Engineer: The target is protein transport protein SEC13 from leotiomyceta, possibly one domain of it: MVSWAPHEIGCLLACASSDGHVSVLEFRDNSWTHQIFHAHGMGVNSVSWAPAAAPGSIISATANTGQIRRFVTGGSDNMVKIWDYNPETKAYVTSNVLEGHTDWVRDVSWSPSILSKSYIASASQDKTVRIWTSDPSNPNEWASHQLHFDAVVWRVSWSLSGNILAISGGDNKVSLWKENLKGEWEKVKDIEE

The starting design is a 63-residue minibinder: SFREVAEAGLELILEFLRQGHHSEEEEEEFIRRVRAAAADKLTDQEKPAFEEFLRLALKILQQ

How does it sit?

Analyst: Every structure and binding effect here is computed, not measured. The binder's first and third helices lie against a largely hydrophobic patch of target strands. Helix 1 gathers around target Trp4, while helix 3 reaches across target Leu13, Leu25, Phe27 and Trp32.

Engineer: The first trial makes the binder swaps Glu7Lys, Gln45Phe and Glu52Arg. What happens?

Analyst: On the target, Glu7 rests against Trp4, Gln45 hydrogen-bonds to Asn30, and Glu52 grazes Trp32. With the swaps, predicted binding is reduced. Lys7 still meets Trp4, Phe45 bonds to Asn30 through its own backbone, and Arg52 bonds to Trp32's backbone. Binder Arg3 loses its packing against Trp4, which may contribute.

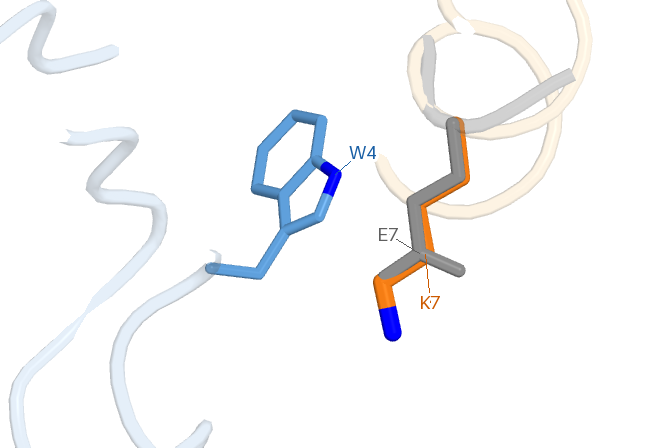
Glu7Lys beside target Trp4, with the old side chain gray, the new one orange and the target's residues blue. The close-ups each come from a single predicted structure, whose polar contacts are dashed; the discussion ignores those that don't recur across predictions.

Engineer: What about Leu10Phe, Gln45Leu and Ala49Ile?

Analyst: Leu10 nestles among target Val2, Trp4 and Leu13, and Gln45 bonds to target Asn30. Ala49 touches target Phe27, and its backbone bonds to target Trp32. The modelled interface deteriorates sharply, leaving no reliable placement. Added bulk may crowd the surface, but no single swap can be blamed.

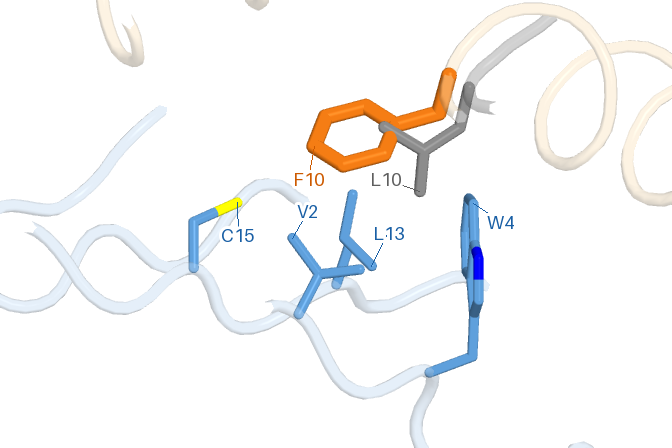
Leu10Phe with target Val2, Trp4, Leu13 and Cys15.

Engineer: And Asp40Gly?

Analyst: Asp40, in helix 2, has no lasting target contact. The swap is computed to be favorable, giving the best design so far. Glycine makes no steady contact either, so the contacts don't explain the gain.

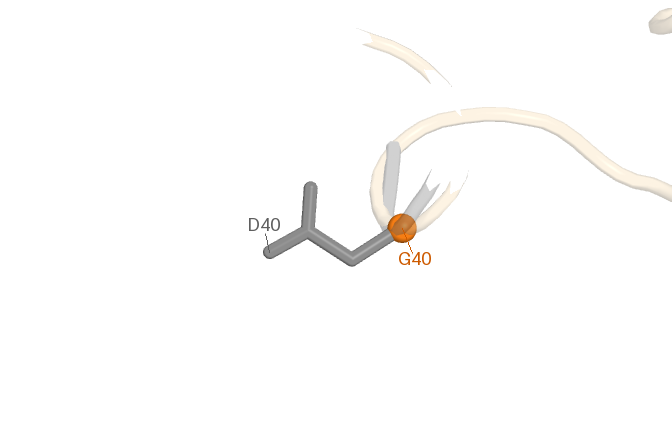
Asp40Gly, with no target residue near enough to draw.

Engineer: Keeping Gly40, how do Arg3Ile, Glu7Trp and Leu10Val fare?

Analyst: Arg3 lies against target Trp4, His7 and Cys11 and hydrogen-bonds to the backbone of target Ala5 and Gly10. Glu7 and Leu10 also touch Trp4. Predicted affinity decreases greatly, and the binder's position becomes uncertain. Isoleucine cannot make arginine's side-chain hydrogen bonds, one plausible cause among several.

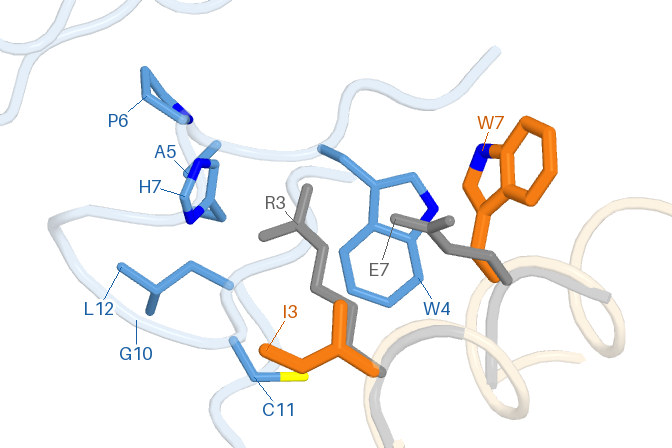
Arg3Ile and Glu7Trp near target Trp4, Ala5, His7, Gly10 and Cys11.

Engineer: What does Phe2Ile do?

Analyst: Phe2, early in helix 1, meets the target's Phe27 and Trp32 rings. Predicted binding is essentially unchanged, and Phe2 stays. Ile2 keeps only Phe27. Binder Ala6 and Glu52 gain contacts with Trp32, while binder Gln45 and Gln63 lose hydrogen bonds, so the changes may cancel.

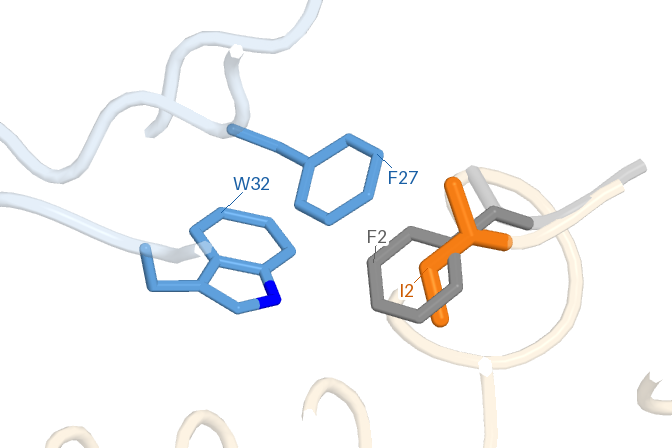
Phe2Ile beside target Phe27 and Trp32.

Engineer: How about Ala49Tyr?

Analyst: Ala49 sits in helix 3 against target Phe27, its backbone bonded to target Trp32. This swap is predicted to be very harmful. Tyrosine keeps both contacts, adds target Asn30 and Ser31, and bonds to Asn30's backbone. However, binder Gln45 loses its Asn30 bond and binder Ile60 loses target Cys15, suggesting that the large ring shifts the helix.

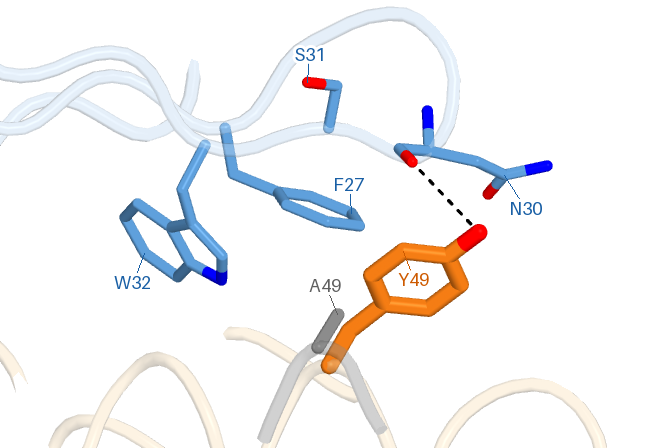
Ala49Tyr with target Phe27, Asn30, Ser31 and Trp32.

Engineer: And Phe2Leu, Glu7Tyr, Leu14Lys and Leu56Ile together?

Analyst: On the target, Phe2 contacts Phe27 and Trp32, and Glu7 contacts Trp4. Leu14 only brushes Val2, as Leu56 does Leu25, Trp32 and His34. The combination is computed to be strongly unfavorable. No dependable binding arrangement emerges, so the contacts cannot identify a cause.

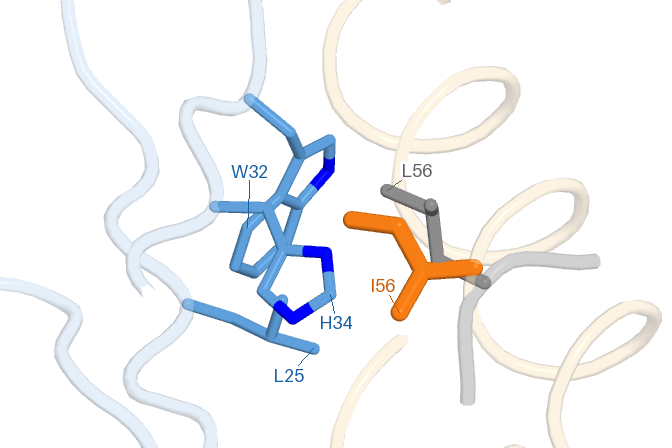
Leu56Ile, overlaid on the earlier design's pose, near target Leu25, Trp32 and His34.

Engineer: What follows from Ile60Thr?

Analyst: Ile60, late in helix 3, covers target Cys15, Ser23, Leu25 and His34. Predicted affinity decreases. Threonine retains only Cys15, probably because it is too small and polar to cover this patch.

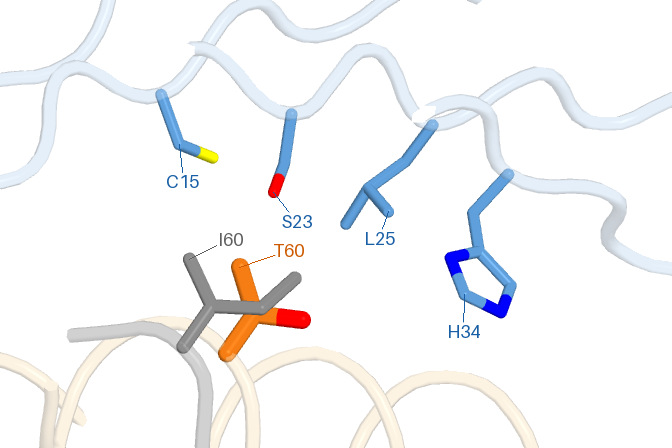
Ile60Thr among target Cys15, Ser23, Leu25 and His34.

Engineer: And Leu10Ile?

Analyst: Leu10 contacts target Val2, Trp4 and Leu13 from helix 1. The swap is predicted to be harmless, though it isn't adopted. Isoleucine keeps Trp4 and Leu13, suggesting that the Val2 contact matters little here.

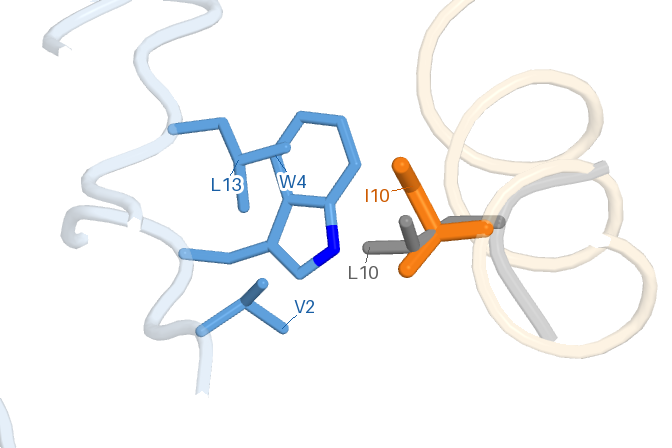
Leu10Ile with target Val2, Trp4 and Leu13.

Engineer: What about Glu46Gln, Phe53Asp and Leu56Val?

Analyst: Phe53 sits centrally among target Trp4, Leu13, Leu25 and Trp32. Glu46 skims target Asn30, and Leu56 makes only light contacts. Predicted binding is greatly reduced, and the binder has no clear placement. Putting a charge into that hydrophobic center is the likeliest cause, though this trial doesn't isolate it.

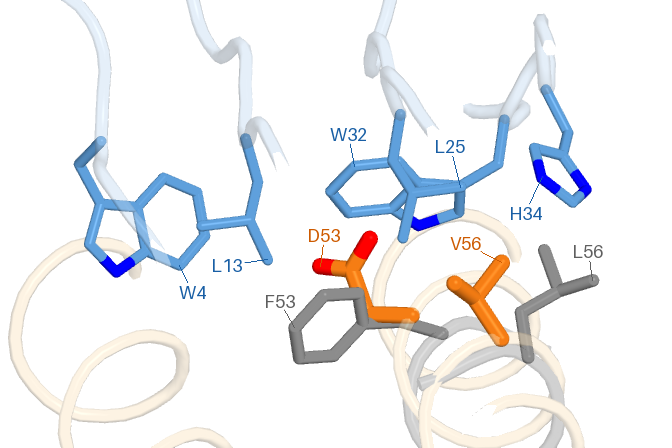
Phe53Asp and Leu56Val, overlaid on the earlier design's pose, with target Trp4, Leu13, Leu25, Trp32 and His34.

Engineer: How does Ala49Asn fare?

Analyst: Ala49 still has its contact with target Phe27 and backbone bond to target Trp32. The modelled interface improves, and Asn49 joins Gly40 in the best design so far. Asparagine keeps both interactions and also touches and hydrogen-bonds to target Asn30, while binder Gln45 loses its bond there. A compact polar side chain seems to reach this loop without tyrosine's bulk.

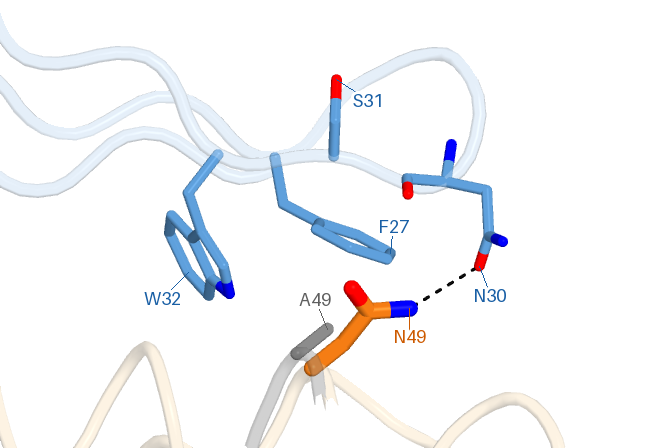
Ala49Asn with target Phe27, Asn30, Ser31 and Trp32.

Engineer: And Gln63Asn?

Analyst: Gln63, the binder's terminal residue, bonds through its backbone to target Ser18. The swap is computed to be unfavorable. Asparagine keeps that bond, so the contacts leave the loss unexplained.

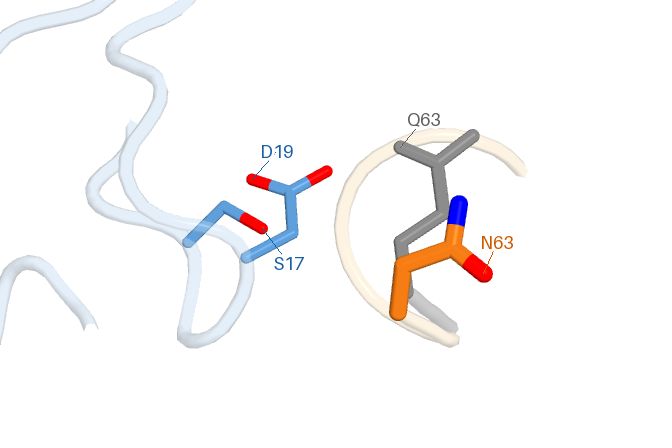
Gln63Asn near target Ser17 and Asp19.

Engineer: What do Phe2Ala, Arg3Phe, Phe53Leu and Ile60Phe do?

Analyst: On the target, Phe2 meets Phe27 and Trp32, Arg3 holds Trp4 and the adjoining loop, Phe53 fills the hydrophobic center, and Ile60 covers the patch around Leu25. The modelled interface deteriorates severely, with no trustworthy pose. Changing so many contacting side chains probably spoils the fit of both helices.

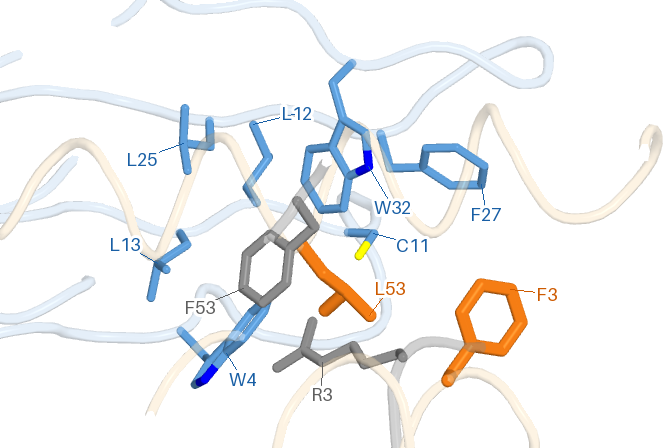
Arg3Phe and Phe53Leu, overlaid on the earlier design's pose, near target Trp4, Cys11, Leu13, Leu25, Phe27 and Trp32.

Engineer: How about Ala6Leu, Glu15Ala and Leu56Met?

Analyst: Ala6 touches target Trp4, Leu56 now rests on target Trp32, and Glu15 has no steady contact. Predicted affinity increases, and all three swaps carry forward. Leu6 spans Trp4 and Trp32, Met56 adds target Leu25, and Ala15 stays off the interface. Longer hydrophobic side chains may fill space well enough to outweigh the losses: binder Phe2 leaves Trp32, binder Arg3 leaves target Cys11, and binder Gln63 loses its bond to target Ser18.

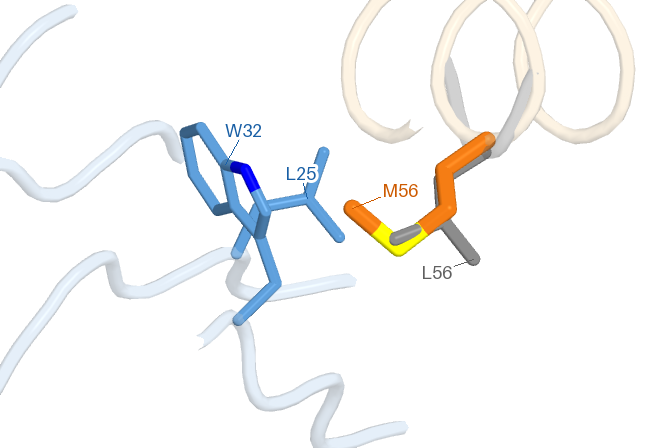
Leu56Met beside target Leu25 and Trp32.

Engineer: And Leu10Thr, Ala57Leu, Gln62Ser and Gln63Asn?

Analyst: Leu10 contacts target Val2, Trp4 and Leu13, while Gln63 grazes target Ser18 and Asp19. Ala57 and Gln62 have no lasting contacts. The set is predicted to be helpful and is kept. Leu57 reaches Leu13, whereas Thr10 only brushes leucine's former partners. Ser62 stays free, Asn63 skims target Ser17 and Ser18, and binder Ile60 and Leu61 lose target Cys15. Leu57 may compensate for lighter packing at position 10, but its effect isn't isolated, and Gln63Asn alone is computed to be unfavorable.

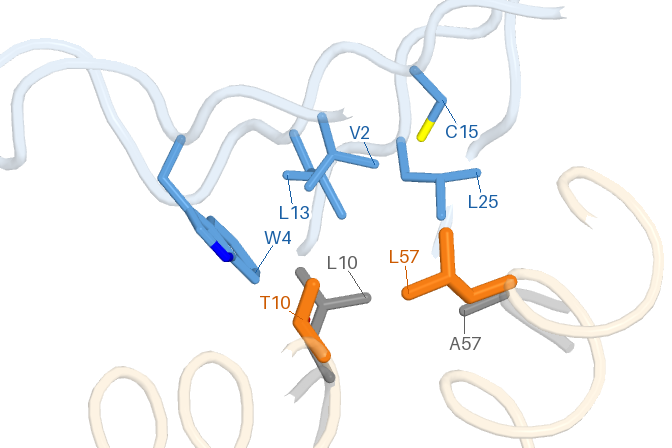
Leu10Thr and Ala57Leu with target Val2, Trp4, Leu13, Cys15 and Leu25.

Engineer: Which design is best overall?

Analyst: The one carrying Ala6Leu, Leu10Thr, Glu15Ala, Asp40Gly, Ala49Asn, Leu56Met, Ala57Leu, Gln62Ser and Gln63Asn. Its predicted binding is greatly improved over the start, and its interface is modelled with confidence. Its sequence is: SFREVLEAGTELILAFLRQGHHSEEEEEEFIRRVRAAAAGKLTDQEKPNFEEFLRMLLKILSN

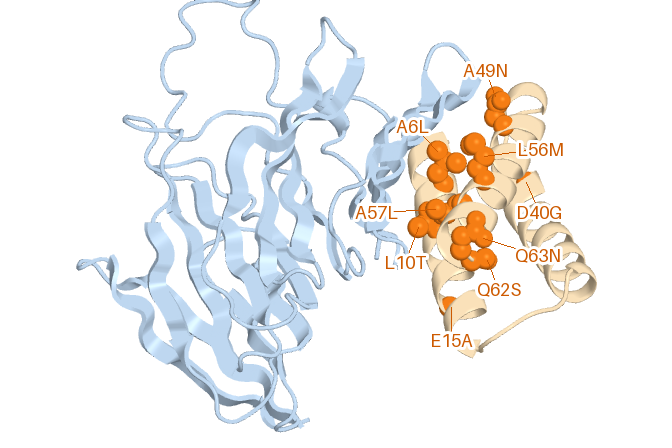
The whole final complex, with the target pale blue, the binder pale orange and side chains that differ from the start as orange spheres.

Engineer: So what does this target want from a binder?

Analyst: The predictions favor hydrophobic coverage of target Trp4, Leu13, Leu25 and Trp32. The binder supplies it with aromatic Phe53 at the center and Leu6, Met56, Leu57 and Ile60 around it. At the edges, they favor hydrogen bonds to target loops: binder Asn49 to Asn30, and probably binder Arg3 to Ala5's backbone. Single swaps support Asn49 and Ile60 directly, while the others rest on contacts and combined swaps. Binder positions 2 and 10 tolerate isoleucine, and Gly40 helps from outside the interface.

The predictions argue against a bulky ring at 49, a small polar residue at 60 and, less directly, a charge at 53 or a hydrophobic replacement for Arg3.